# A nanobody against antibiotic biosynthesis monooxygenase from Chloroflexota

Target sequence: MEVVMYIFQVHHYIKPESVEAYKSATLENALKTRLEPGVLRFEFFQDTADPTHFSLFEVYADMAARDAHLETEHFLKWKDVYLATQARKGEGHEFIAIYPEEGEWKKV

Starting nanobody, numbered sequentially along the chain: QLQLVESGGGLVQAGGSMRLSCAASGTIRGAIVGWHRQAPGKQRELVAKIGSRATIYDDSVKGRFTISRDNTKNTVYLQMNSLKVEDTAVYYCAAEVFTPRNDEYWGQGTQVTVSS

Predicted complex (target, then binder):
């Protein structure tokens, strides 16, 4: 059976006055998200050159794991904070794994 | 691929009320949905946004307009009360969906004209 991981790099652009609220909510969401079955990575970064720019690296074992994440209470709660804190629409990119190969990824 | 269709616009007297609907061709449960408007000769401006439950309003409409959503019908509403001539504009529905590319979709718009 061929299993295709879902790999995303997303970018969020946050109002300067809302940076701390956004960071707090996103950290809470990340801590709960890493406990979900099928979430292999959920990692949260701040740009060193632009403190209002953030990125997340997300890896799901399959589409069902991602769909389940979007229905969780912690994601829905986070979404309301993101609505209030975003300066503009985010950006995202989807990737395929070249290294490590898809079968070598394990939940951390 | 997600299509948004606004409806409910038209002519209304100042002080009146009107309800706009934005029907989506698919689920909007995970989306942030908003209403924007563009008056003649002006830039498009945000009117209201709705997330899971939280709402945000432009100061010019706060207390008069209410945004709401019905996820079972994939529809977002804008209830507009105490309408003013200054509310005259084309009203657009927009949805930011949490896809890998973080896509944003826009409707075609519906005209609202408030006469004195």
């Amino acid at each position: 059976m061929e299993v295709v991981m879902y790999i995303f790099q997303v970018h969020h652009y946050i109002k300067p006055e809302s940076v701390e609220a956004y960071k707090s909510a996103t950290l809470e969401n990340a801590l709960k998200t890493r406990l979900e079955p099928g979430v292999l990575r959920f990692e949260f970064f701040q740009d060193t050159a632009d403190p209002t720019h953030f990125s997340l690296f997300e890896v799901y074992a399959d589409m069902a794991a991602r769909d389940a994440h979007l229905e969780t209470e912690h994601f829905l709660k986070w979404k309301d904070v993101y609505l209030a804190t975003q300066a503009r629409k985010g950006e995202g990119h989807e990737f395929i794994a070249i290294y490590p190969e898809e079968g070598e990824w394990k939940k951390v | 691929q997600l299509q948004l269709v606004e409806s409910g616009g038209g002519l209304v007297q100042a002080g009146g009320s009107m309800r706009l609907s934005c029907a989506a061709s698919g689920t909007i449960r995970g989306a942030i949905v908003g209403w924007h408007r563009q008056a003649p000769g002006k830039q498009r401006e945000l009117v209201a946004k709705i997330g899971s439950r939280a709402t945000i309003y432009d100061d010019s409409v706060k207390g008069r307009f209410t945004i709401s959503r019905d996820n079972t019908k994939n529809t977002v509403y804008l209830q507009m009360n105490s309408l003013k001539v200054e509310d005259t504009a084309v009203y657009y529905c927009a949805a930011e969906v949490f896809t890998p590319r973080n896509d944003e979709y826009w409707g075609q718009g519906t005209q609202v004209t408030v006469s004195s």

Every structure and outcome here is a computed prediction, and none comes from measurement.

## CDR1 and CDR2 near target Lys79 and Asp80

Problem: With the starting nanobody as the baseline, does changing its CDR1 arginine 29 to lysine tighten or loosen the modelled complex?

Solution: Neither; the modelled complex is about as tight. Lys29 keeps the backbone hydrogen bond to target Lys79 and adds packing and a salt bridge with target Glu71, apparently to little effect. Arg29 stays.

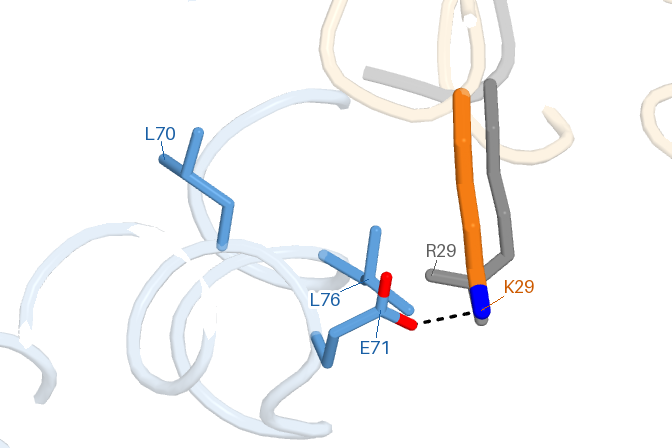
Arginine 29 to lysine, with the old side chain gray, the new one orange, and target Leu70, Glu71 and Leu76 blue. Only one of the repeated predictions is pictured each time, with dashes for its possible hydrogen bonds; a bond that most other predictions lack is treated as absent in the text.

Problem: Is predicted binding enhanced by changing CDR2 arginine 53 to leucine?

Solution: No, it is predicted to diminish. Arg53 hydrogen-bonds to target Asp80 through its backbone, and the mutant cannot be placed reliably. Leucine has the same backbone, so its greasy side chain may be what suits this site poorly.

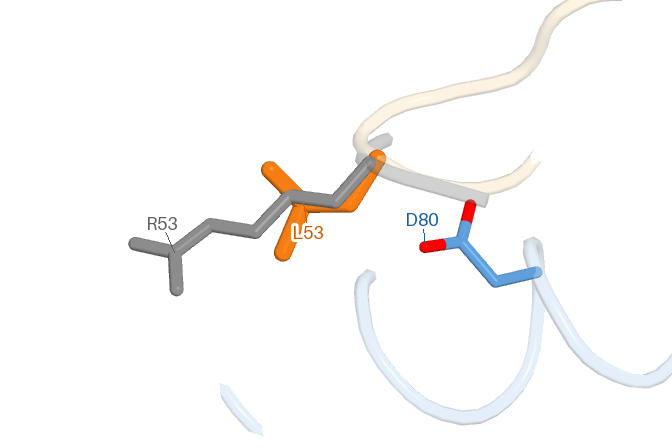
Arginine 53 to leucine, beside target Asp80.

Problem: Explain briefly how changing CDR2 alanine 54 to arginine and isoleucine 56 to tryptophan affects binding.

Solution: The pair sharply erodes predicted binding. Ala54 touches target Asp80 and hydrogen-bonds to it through the backbone, while Ile56 rests on target Leu83. The mutant has no dependable pose. Crowding is plausible, but neither substitution can be blamed alone.

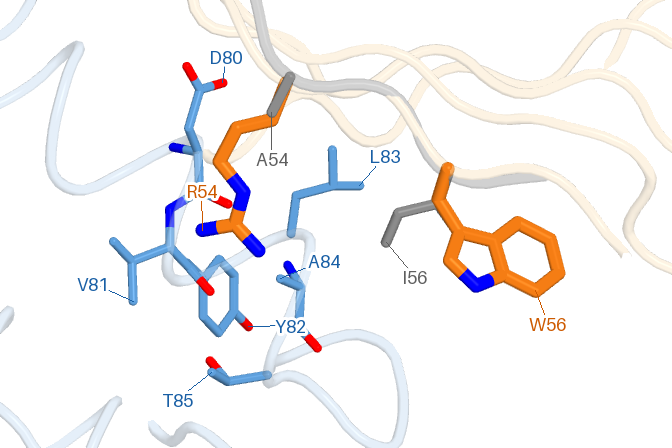
Alanine 54 to arginine and isoleucine 56 to tryptophan, overlaid on the baseline pose by target Asp80 through Thr85.

## CDR3 and the surroundings of target Leu83

Problem: Does changing CDR3 glutamate 96 to histidine and proline 100 to asparagine disrupt association?

Solution: Yes, predicted association is badly disrupted. Glu96 hydrogen-bonds to target Gln86 and lies against target Lys89. Pro100 rests on target Phe8 and Glu94, pairing its backbone with that of target His93. The mutant's placement is uncertain; losing the acid, the rigid ring or both could be responsible.

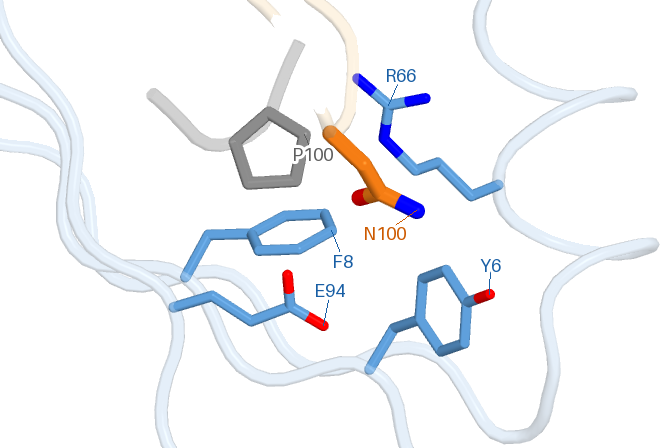
Proline 100 to asparagine, overlaid on the baseline pose by target Tyr6, Phe8, Arg66 and Glu94.

Problem: In what direction, if any, would changing CDR1 isoleucine 32 to valine and CDR3 proline 100 to serine move binding?

Solution: Steeply downward in the prediction, with no convincing complex. Ile32 nestles against target Lys79, Tyr82 and Leu83, and Pro100 covers target Phe8. Both substitutions remove nonpolar surface, a likely cost that this mutant cannot divide between them.

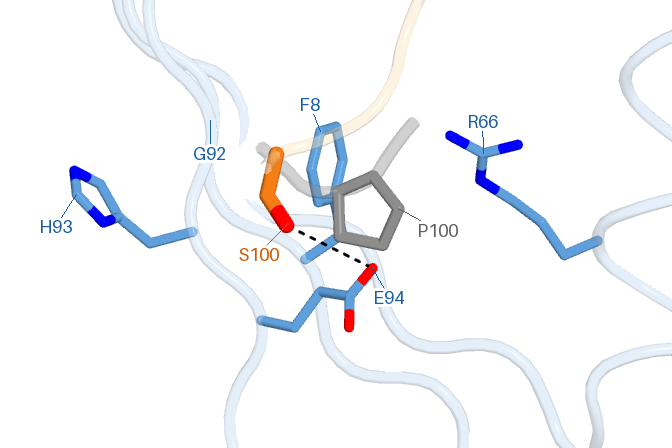
Proline 100 to serine, near target Phe8, Arg66, His93 and Glu94.

Problem: Would changing CDR2 lysine 49 to leucine disrupt binding?

Solution: Yes, predicted binding is severely disrupted. Lys49 lies along target Leu83 and hydrogen-bonds to target Gln86. The mutant gives no trustworthy structure, but short, branched leucine probably cannot stand in for a flexible chain with a charged tip.

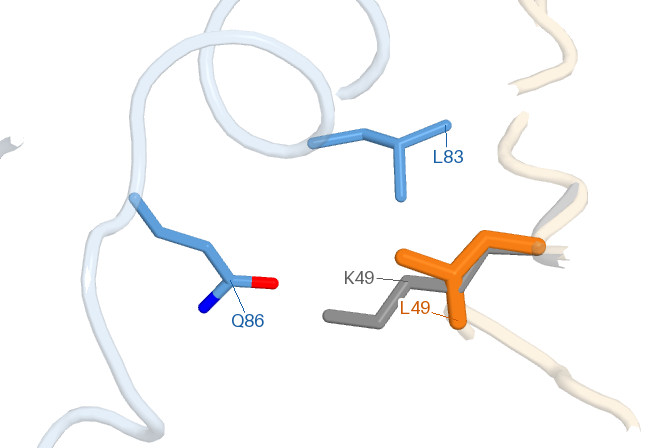
Lysine 49 to leucine, overlaid on the baseline pose by target Leu83 and Gln86.

## CDR3 at the target's strands and aromatic patch

Problem: Does changing CDR3 arginine 101 to lysine tighten or loosen the modelled complex?

Solution: It loosens the modelled complex and leaves its geometry uncertain. Arg101 only grazes target Gly92, His93 and Glu94, and lysine keeps the charge, so the contacts do not explain the loss. The starting nanobody remains the baseline.

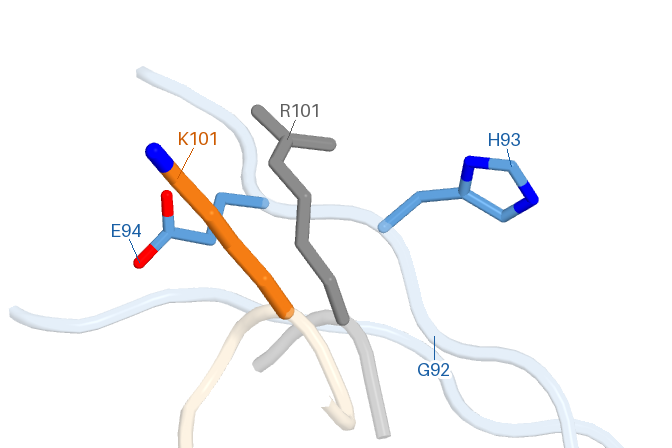
Arginine 101 to lysine, beside target Gly92, His93 and Glu94.

Problem: Is binding enhanced by changing CDR2 arginine 53 to lysine and CDR3 asparagine 102 to methionine?

Solution: Yes, predicted binding is enhanced, and this mutant becomes the baseline. Lys53 retains the backbone hydrogen bond to target Asp80. Met102 keeps the backbone bond to target Lys89 and the packing against target Gly90 and Glu91, but lacks asparagine's hydrogen bond to the Gly90 backbone. Methionine may lie more comfortably there, though neither substitution earns the credit alone.

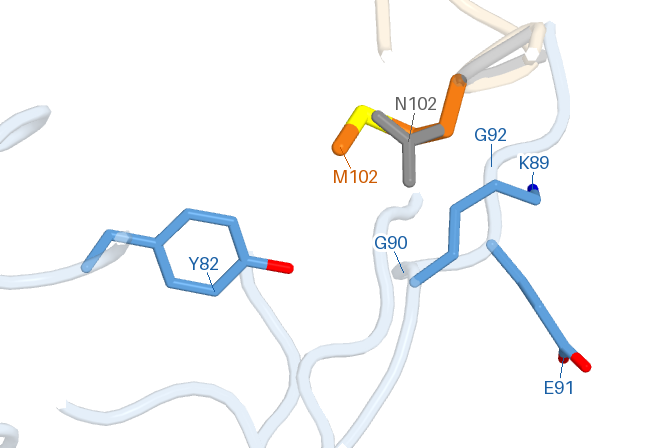
Asparagine 102 to methionine, by target Tyr82 and Lys89 through Gly92.

Problem: Explain briefly how changing CDR3 glutamate 96 to threonine and methionine 102 to leucine affects binding.

Solution: Predicted binding erodes greatly, and no reliable pose emerges. In this baseline, Glu96 hydrogen-bonds to target Gln86 and the backbone of target Gly90, which Met102 also touches. Either shorter, branched replacement might fail to reach its partners.

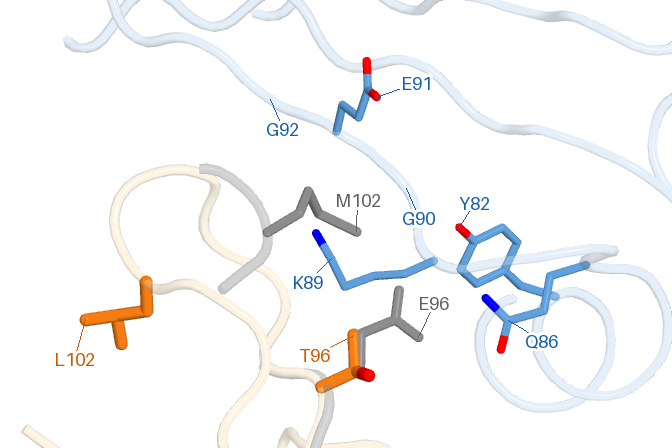
Glutamate 96 to threonine and methionine 102 to leucine, overlaid on the baseline pose by target Gln86, Lys89 and Gly90.

Problem: Does changing CDR3 arginine 101 to histidine disrupt association?

Solution: No, predicted association is essentially unaffected, and Arg101 stays. Both residues merely brush target Lys89, Gly92 and His93. Since mostly neutral histidine is tolerated and lysine fares worse, positive charge seems not to be the deciding property.

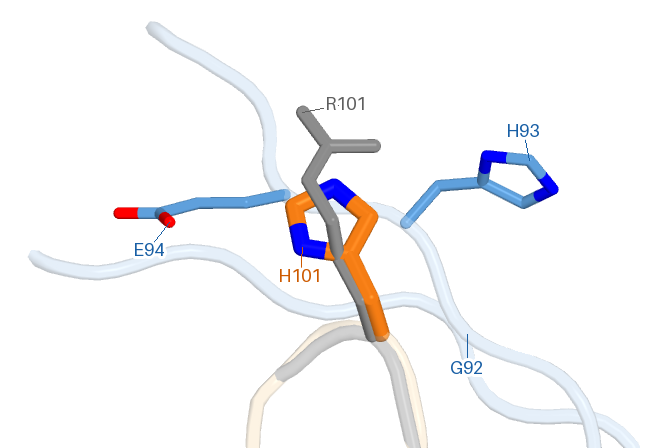
Arginine 101 to histidine, beside target Gly92, His93 and Glu94.

Problem: In what direction, if any, would changing CDR3 phenylalanine 98 to glutamine move binding?

Solution: Downward, the model predicts. Gln98 keeps the backbone hydrogen bond to target Arg66 but loses the ring's packing against target Phe75, Trp78, Lys79 and Tyr82. A polar amide likely matches this aromatic patch poorly. Elsewhere, binder Ser52 gains a hydrogen bond to target Asp80, while binder Arg29 loses its bond to target Lys79 and binder Ile56 leaves target Ala84.

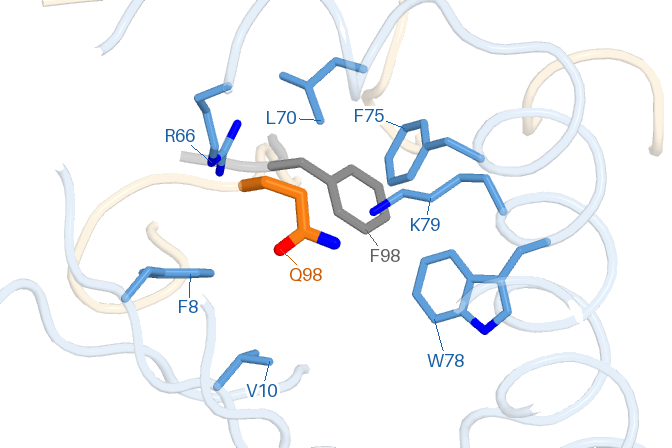
Phenylalanine 98 to glutamine, among target Arg66, Phe75, Trp78 and Lys79.

Problem: Would changing CDR3 glutamate 96 to tyrosine disrupt binding?

Solution: Yes, predicted binding is disrupted. Tyr96 only skims target Tyr82, giving up glutamate's contacts with target Gln86, Lys89 and Gly90. Binder Ala31 gains a backbone bond to target Lys79, but binder Ile32, Lys49 and Ile56 lose their respective contacts with target Tyr82, Gln86 and Ala84. The bulky ring appears unable to fill glutamate's polar role.

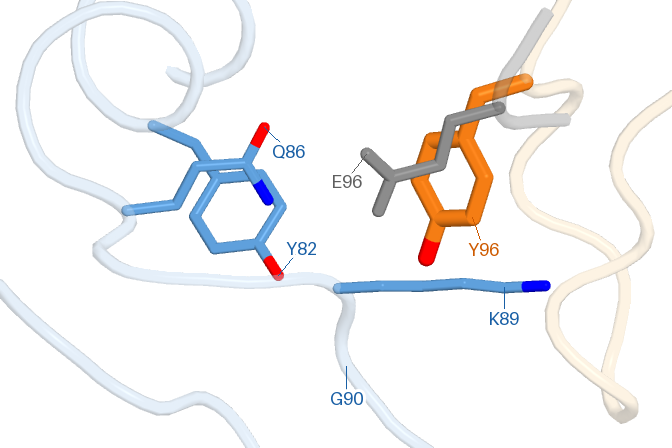
Glutamate 96 to tyrosine, near target Tyr82, Gln86, Lys89 and Gly90.

## CDR1 and CDR2 along the target's helical face

Problem: Does changing CDR1 arginine 29 to glutamate tighten or loosen the modelled complex?

Solution: Neither; predicted binding holds about steady, and Arg29 stays. In this baseline it forms a salt bridge with target Glu71 and a backbone bond to target Lys79. Glu29 makes neither, and binder Ser52 loses its hydrogen bond to the backbone of target Leu76. Tolerance of a charge reversal suggests the salt bridge contributes little.

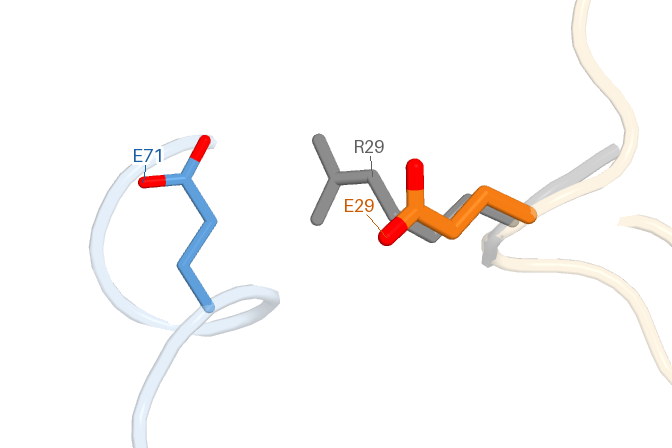
Arginine 29 to glutamate, beside target Glu71.

Problem: Is binding enhanced by changing CDR2 lysine 53 to serine?

Solution: No, predicted binding is essentially unaltered, and Lys53 stays. Ser53 preserves the backbone hydrogen bond to target Asp80 and also bonds to it through its hydroxyl. Arginine, lysine and serine all serve here while leucine does worse, suggesting that polarity matters more than length.

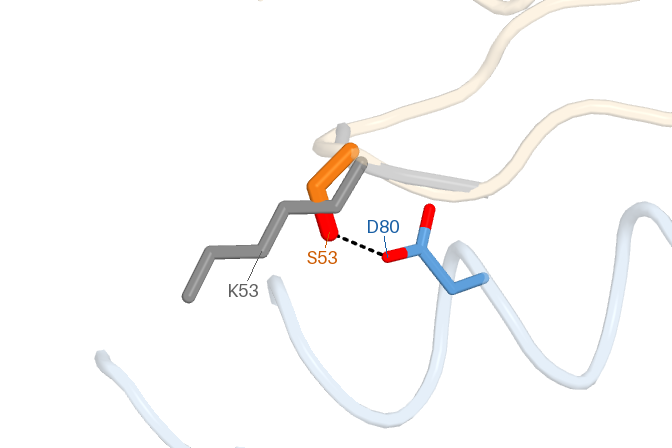
Lysine 53 to serine, beside target Asp80.

Problem: Explain briefly how changing CDR1 isoleucine 32 to valine, on its own, affects binding.

Solution: It erodes predicted binding drastically, leaving no credible pose. Ile32 fits against target Lys79, Tyr82 and Leu83, and valine is just a carbon smaller. The site apparently needs isoleucine's full reach.

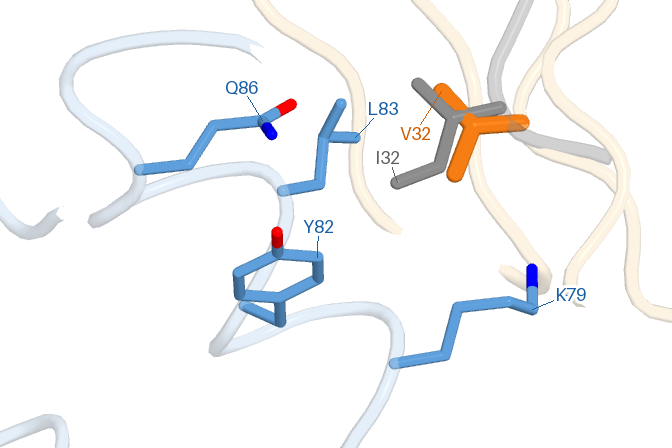
Isoleucine 32 to valine, among target Lys79, Tyr82, Leu83 and Gln86.

Problem: Does changing CDR2 alanine 54 to tyrosine disrupt association?

Solution: No, predicted association is strongly promoted, and Tyr54 joins the baseline. It keeps alanine's contacts with target Asp80 and extends across target Leu83 and Ala84, probably covering nonpolar surface that a methyl cannot reach. Binder Arg29 now touches target Leu76, and binder Ala31 gains a backbone bond to target Lys79. Binder Ile32, Lys49 and Ile56 lose their respective contacts with target Tyr82, Gln86 and Ala84, so those interactions look dispensable here.

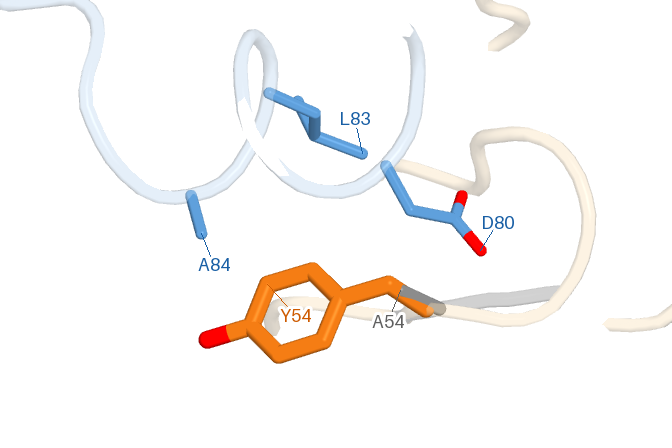
Alanine 54 to tyrosine, by target Asp80, Leu83 and Ala84.

Problem: In what direction, if any, would changing CDR1 glycine 30 to serine move binding?

Solution: Upward in the prediction, and Ser30 is carried forward. Gly30 hardly meets target Leu70, Phe75, Leu76 and Lys79. Ser30 settles against target Leu70 and forms a backbone hydrogen bond to target Lys79. The small side chain may fill a gap and steady the loop.

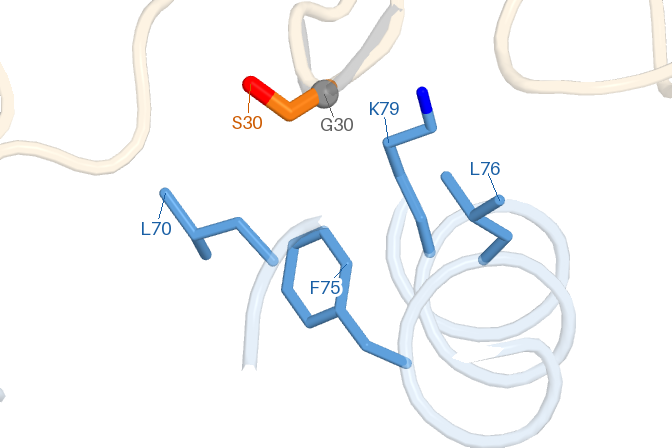
Glycine 30 to serine, among target Leu70, Phe75, Leu76 and Lys79.

## The whole interface

The best design of the series is predicted to bind far better than the start: QLQLVESGGGLVQAGGSMRLSCAASGTIRSAIVGWHRQAPGKQRELVAKIGSKYTIYDDSVKGRFTISRDNTKNTVYLQMNSLKVEDTAVYYCAAEVFTPRMDEYWGQGTQVTVSS

It carries glycine 30 to serine, arginine 53 to lysine, alanine 54 to tyrosine and asparagine 102 to methionine.

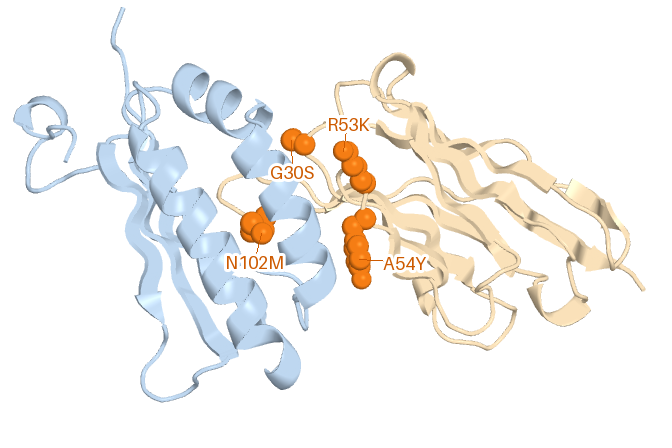
The final complex, with the target pale blue, the binder pale orange and the substituted side chains as orange spheres.

The predictions favor close nonpolar packing along the target's helical face from Phe75 to Ala84. The binder supplies it with aromatic rings at 54 and 98 and isoleucines at 32 and 56, alongside a long lysine at 49 and a small serine at 30. CDR1 and CDR2 backbones hydrogen-bond to target Lys79 and Asp80, while binder Pro100 and Met102 follow the target from Lys89 to Glu94, although neither of those positions is varied alone.

Binder position 29 accepts either charge, and 53 takes polar residues of different lengths. The predictions argue against trimming Ile32, putting leucine at 49 or 53, exchanging Glu96 for tyrosine, replacing the Phe98 ring with an amide, or placing lysine at 101. Overall, they reward a snug fit more than an added salt bridge or side-chain hydrogen bond.